The target is a DUF1980 domain-containing protein from Anaeromicropila herbilytica.

Target sequence: MDSATAESNSVEEEEQSTEEQSALEGLDKNKKTIKVSDDNFYEWLDELYSNTSKYEGYQIQMKGFVYKDSTVMKKNEFALARMLMSCCVADLVPCGPLCTYDKAIDLKKDHWIIITGILHKGEYEGEVEPQIEIKSIKNAMKPKDEYIYPSGY

Starting nanobody, numbered sequentially along its chain: QVQLVESGGGLVQAGGSLRLSCAASGRFFIPPAMGWFRQAPGKEREIVGAIPALSDSTYYADSVRGRVTISRDYAQNTVYLQMNSLKPEDTAVYYCAADRNGLSVIPVTESEYHYWGQGTQVTVSS

Every structure described here, and every gain, loss or lack of change in binding, is computed rather than measured.

## Round 1: L54F + S55N

In the binder's CDR2, Leu54 rests against target Tyr42 and Leu84, while Ser55 grazes target Pro150. With both swapped, the design is predicted to bind better and becomes the running best. Phe54 keeps the same partners and adds a backbone hydrogen bond to Tyr42, and Asn55 meets target Ser151. A larger ring may cover this nonpolar patch more fully, although either swap could be responsible.

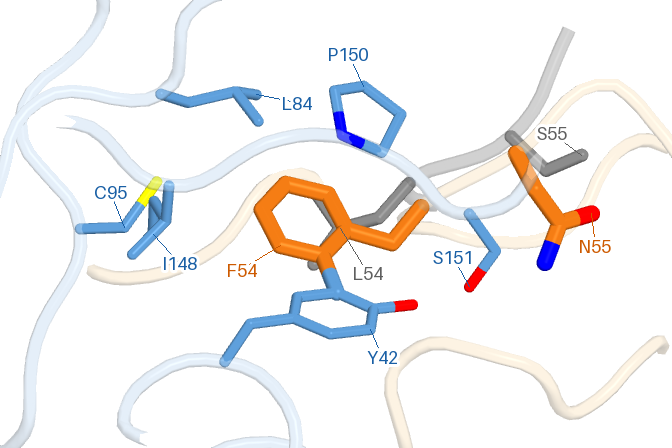
L54F + S55N near target Tyr42, Leu84, Pro150 and Ser151, with old side chains gray, new ones orange and target residues blue. Each close-up shows one of several predicted models, with close polar atoms joined by dashes; the text follows the consensus of the predictions, so the two can differ.

## Round 2: L103E

Leu103, in the binder's CDR3, lies against helical target residues Tyr42 and Asp46, with a backbone hydrogen bond to the latter. Glutamate here is predicted to impair binding, so leucine stays. Glu103 trades those contacts for a hydrogen bond to target Ser53. Its carboxylate probably suits neither the aromatic ring nor the like charge of Asp46.

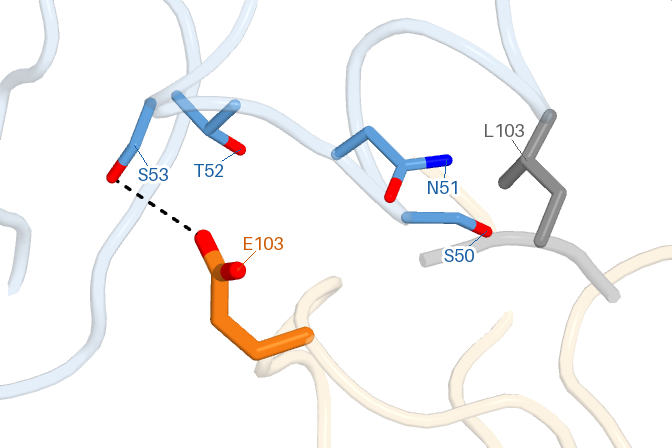
L103E near target Ser50 and Ser53, with the old binder laid onto the new pose.

## Round 3: S104T

Binder Ser104 hydrogen-bonds to target Asp46. The swap to threonine is predicted to be harmful and is dropped. Thr104 only brushes Asp46, and binder Arg100 loses a backbone hydrogen bond to target Glu127, though other contacts form elsewhere. The added methyl group may keep the hydroxyl from facing the carboxylate.

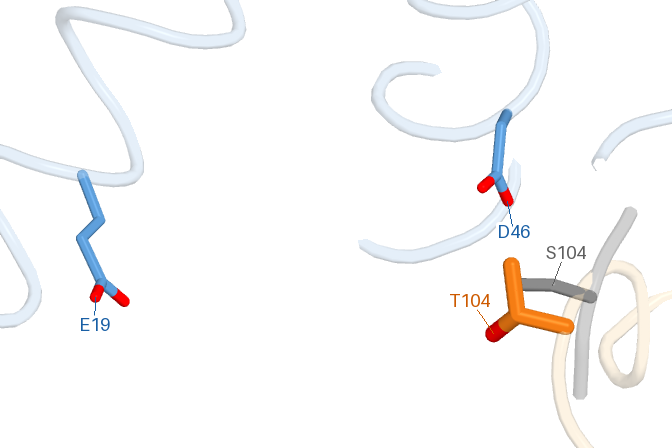
S104T with target Glu19 and Asp46.

## Round 4: F29L + R100Y

Phe29, in the binder's CDR1, contacts target Met73, Ala79 and Leu98 and bonds backbone to backbone with Gly96. Binder Arg100 forms salt bridges with target Glu127 and Glu129. The pair of swaps is predicted to improve binding and is carried forward.

Leu29 keeps Ala79, Leu98 and the Gly96 bond, exchanging Met73 for target Tyr67. Tyr100 lies against Glu127, and binder Arg27 gains contacts with target Leu98 and Tyr124. A better-seated CDR1 may outweigh the lost salt bridges, but the swaps' effects cannot be separated.

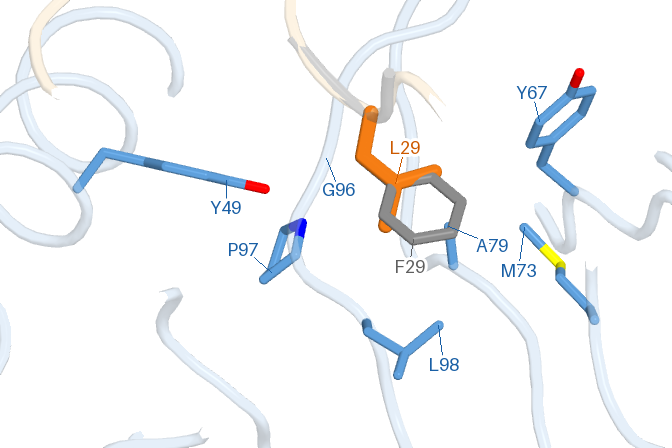
F29L among target Tyr67, Met73, Ala79, Gly96 and Leu98.

## Round 5: P31L + Y115S

Binder Pro31 sits against target Leu84 and Cys95, and binder Tyr115 against target Glu125. The variant is predicted to bind far worse, leaving the running best unchanged. Leu31 retains only Leu84, Ser115 merely skims target Glu127, and binder Tyr100 loses its own contact with that glutamate. Losing proline's rigidity, tyrosine's broad surface or both could loosen the interface.

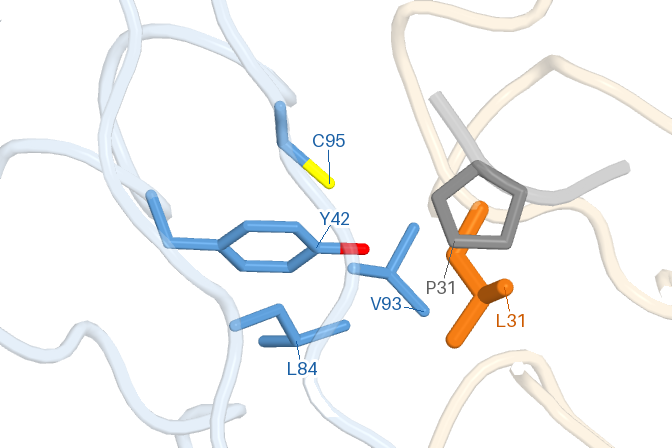
P31L with target Tyr42, Leu84, Val93 and Cys95.

## Round 6: I30L

Binder Ile30 nestles against Leu45 and Tyr49 on a target helix. Its isomer leucine is predicted to impair binding severely and is not kept. The binder can no longer be placed reliably, so new contacts are unknown. Since size and hydrophobicity hardly change, the fit probably depends on isoleucine's branching close to the backbone.

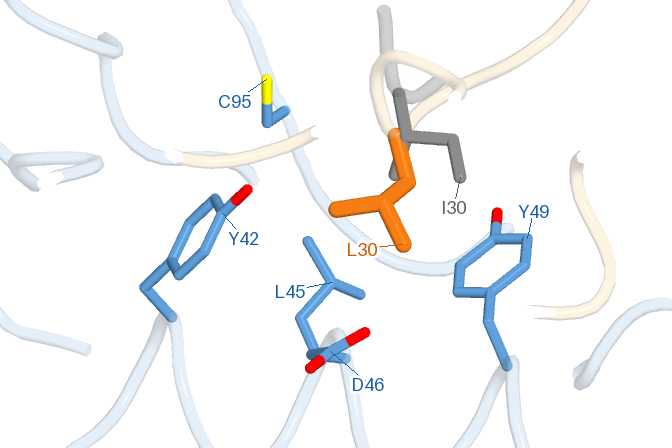
I30L beside target Leu45 and Tyr49.

## Round 7: L29K + Y100R + L103V

Binder Leu29 touches target Tyr67, Ala79, Gly96 and Leu98. In CDR3, Tyr100 meets target Glu127, and Leu103 meets target Tyr42 and Asp46. Together the swaps are predicted to be very harmful, and all are discarded. No dependable binding arrangement emerges. Arg100 was accommodated earlier, so suspicion falls on lysine's charge in a nonpolar site or valine's shorter reach.

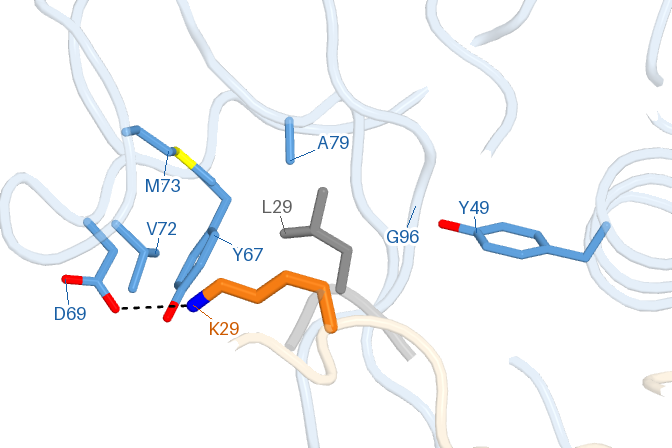
L29K near target Tyr67, Met73, Ala79 and Gly96.

## Round 8: N101K + T109R

In CDR3, Asn101 lightly touches target Tyr49, Ser50 and Glu127, while Thr109 has no lasting partner. This design is predicted to bind better and takes over as the running best. The contacts do not explain why: Lys101 only grazes Tyr49, Arg109 remains unengaged, and some CDR1 contacts disappear. Added positive charge may complement the acidic target at longer range.

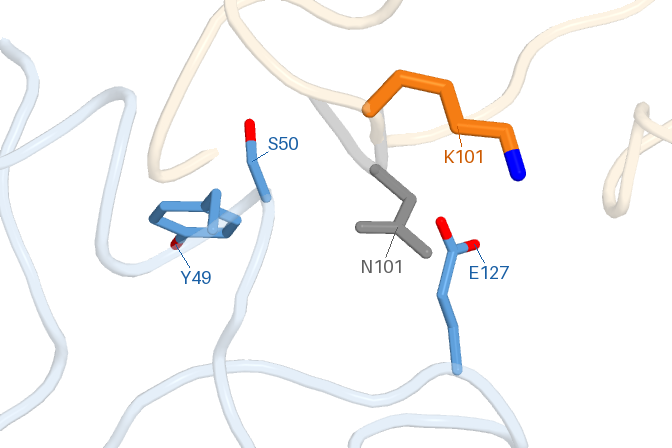
N101K with target Tyr49, Ser50 and Glu127.

## Round 9: F54Y

Binder Phe54 now covers target Leu84, Met85, Ser86 and Pro150. Adding a hydroxyl is predicted to be harmless, with binding about the same, and the running best keeps phenylalanine. Tyr54 reaches target Tyr42 and Cys87 and hydrogen-bonds to the backbones of Met85 and Cys87. These bonds may only repay the cost of taking the hydroxyl out of water.

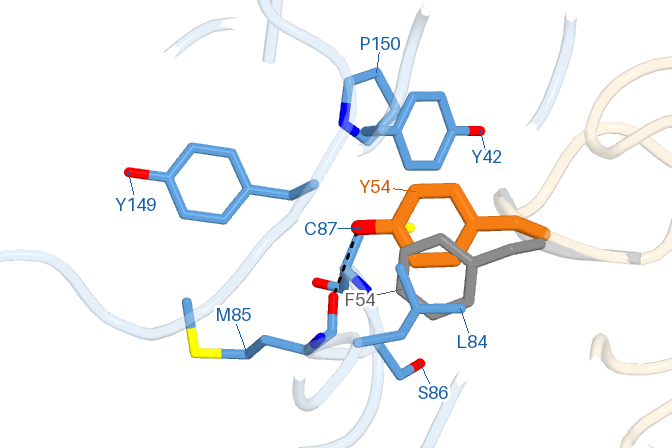
F54Y among target Tyr42, Leu84, Met85, Cys87 and Pro150.

## Round 10: R27L + H114Y

Binder Arg27 lies along target Val72 and Tyr124 and forms a salt bridge with Glu129. Binder His114 hydrogen-bonds to the backbone of target Glu125 and touches Gly126 and Glu127. Replacing both is predicted to impair binding greatly, so neither swap is retained.

Leu27 has only faint contacts and no salt bridge, while Tyr114 keeps the packing without the hydrogen bond. Binder Leu29 also loses its bond to target Gly96, and binder Ile30 leaves target Leu45. Either lost polar interaction may help hold the binder in register.

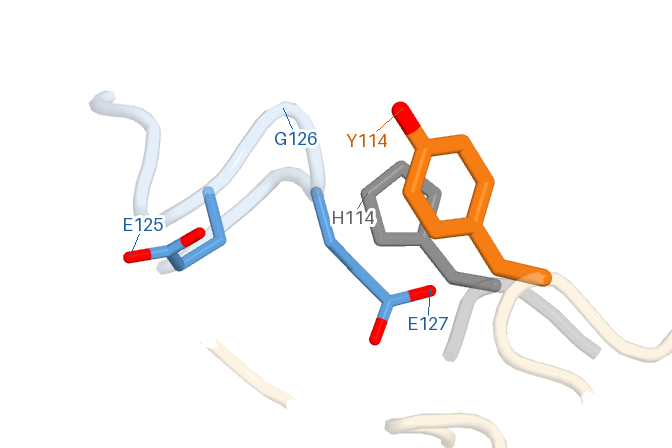
H114Y beside target Glu125, Gly126 and Glu127.

## Round 11: A53G

Ala53, in CDR2, makes no persistent contact with the target. Removing its methyl group is predicted to be helpful, and glycine joins the running best. Gly53 is equally unengaged, but binder Tyr115 gains a hydrogen bond to target Glu125. Local contacts offer no explanation, though extra backbone freedom might let the loop settle more comfortably.

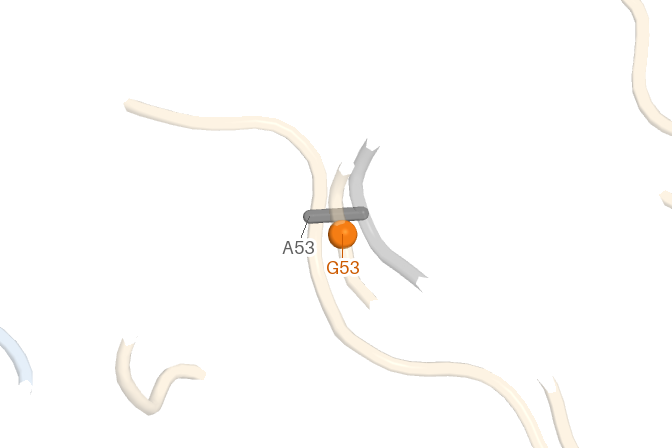
A53G, with no target residue near enough to be drawn.

## Round 12: F28L + N55S + D56G

Binder Phe28 brushes target Pro94, while Asn55 and Asp56 in CDR2 have no stable partners. The combination is predicted to improve binding and is adopted. The new residues themselves make little or no contact. Elsewhere, binder Arg27 gains target Met73, binder Tyr74 gains target Val93, and binder Lys101 forms a backbone hydrogen bond with target Ser50. Removing a negative charge may suit this acidic target, but no single swap can be credited.

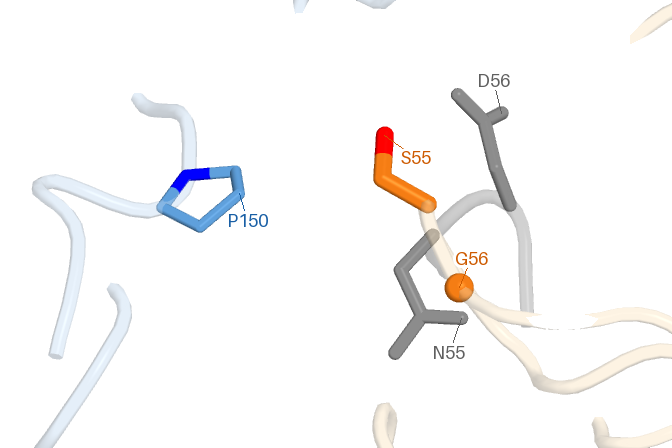
N55S + D56G near target Pro150.

## Round 13: G26M

Gly26, in CDR1, makes only glancing contact with target Val72. With methionine there, the nanobody is predicted to bind far worse, and glycine stays. The modelled complex is too uncertain to give contacts. The loop may need a backbone shape that favors glycine, or may lack room for a long side chain.

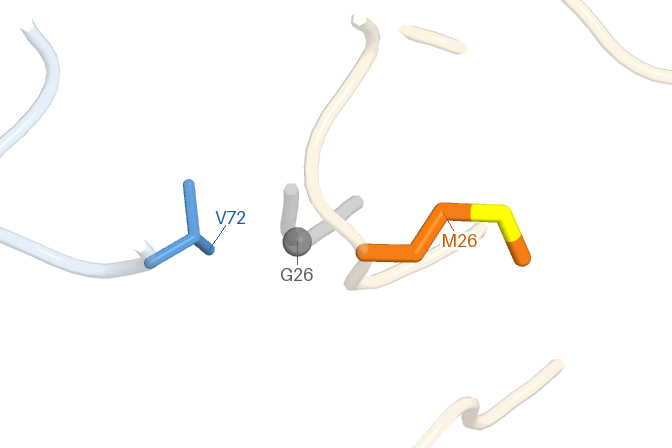
G26M beside target Val72.

## Round 14: R27I + L103F

Binder Arg27 spans target Val72, Met73, Leu98 and Tyr124 and pairs with Glu129, while binder Leu103 fits against target Tyr42, Leu45 and Asp46. These swaps are predicted to be strongly harmful and are set aside. The variant has no trustworthy position on the target. Isoleucine cannot form the salt bridge, echoing round 10, and phenylalanine may crowd the helix; either could account for the result.

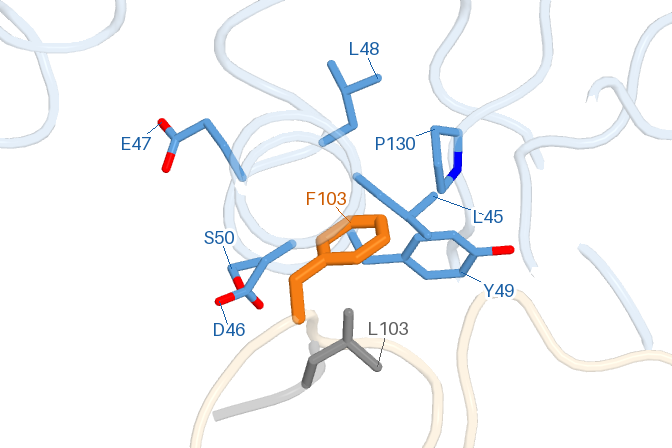
L103F near target Leu45, Asp46 and Tyr49, with the variant laid onto the earlier design's pose.

## Round 15: G102Y + H114N

In CDR3, Gly102 skims target Asp46, Tyr49 and Ser50, and His114 holds the target stretch from Glu125 to Glu127. The resulting design is predicted to bind much worse, so the running best stands. Tyr102 finds no steady partner, and Asn114 bonds to Glu127 instead of Glu125. Binder Phe54 shifts from target Leu84 and Met85 toward Asp46, and binder Pro31 loses target Cys95. Added bulk or the altered hydrogen bond may displace the binder.

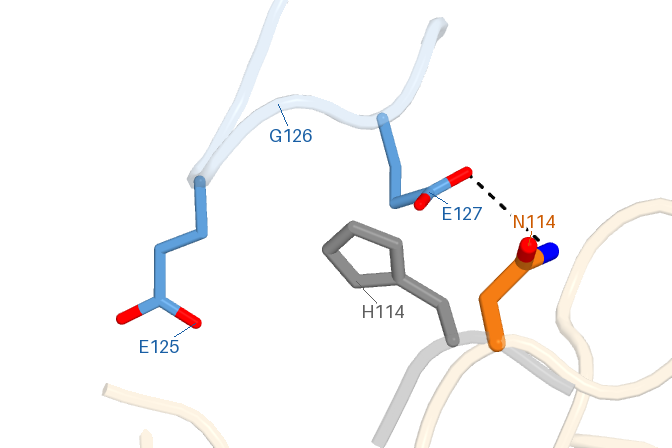
H114N with target Glu125, Gly126 and Glu127.

## What the target wants

The overall best design comes from round 12 and is predicted to bind far better than the start. It carries F28L + F29L + A53G + L54F + D56G + R100Y + N101K + T109R.

Final sequence: QVQLVESGGGLVQAGGSLRLSCAASGRLLIPPAMGWFRQAPGKEREIVGAIPGFSGSTYYADSVRGRVTISRDYAQNTVYLQMNSLKPEDTAVYYCAADYKGLSVIPVRESEYHYWGQGTQVTVSS

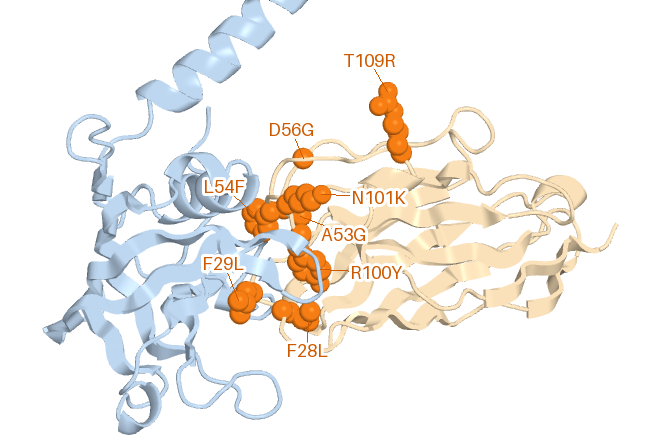
The final complex, with the target pale blue, the binder pale orange and side chains that differ from the start as orange spheres.

The predictions favor closely fitted nonpolar side chains on the binder: Ile30 and Leu103 against the target helix from Tyr42 to Tyr49, Leu29 on target Leu98 with its backbone bonded to Gly96, and Pro31 on target Leu84 and Cys95. Binder position 54 accepts either phenylalanine or tyrosine over target Leu84 and Pro150.

Around these, the predictions favor polar partners for the target's acidic residues: binder Arg27 for Glu129, Ser104 for Asp46, and His114 and Tyr115 for Glu125. Of these, only Ser104 is tested alone. Glycine at binder position 53 is also favored, as is, more tentatively, a more positive overall charge.

Single swaps in the binder argue against methionine at 26, leucine at 30, glutamate at 103 and threonine at 104. Combined swaps warn less directly against nonpolar replacements for Arg27, charge at 29 and bulk at 102. Even a conservative swap can impair predicted binding where the binder meets the target helix.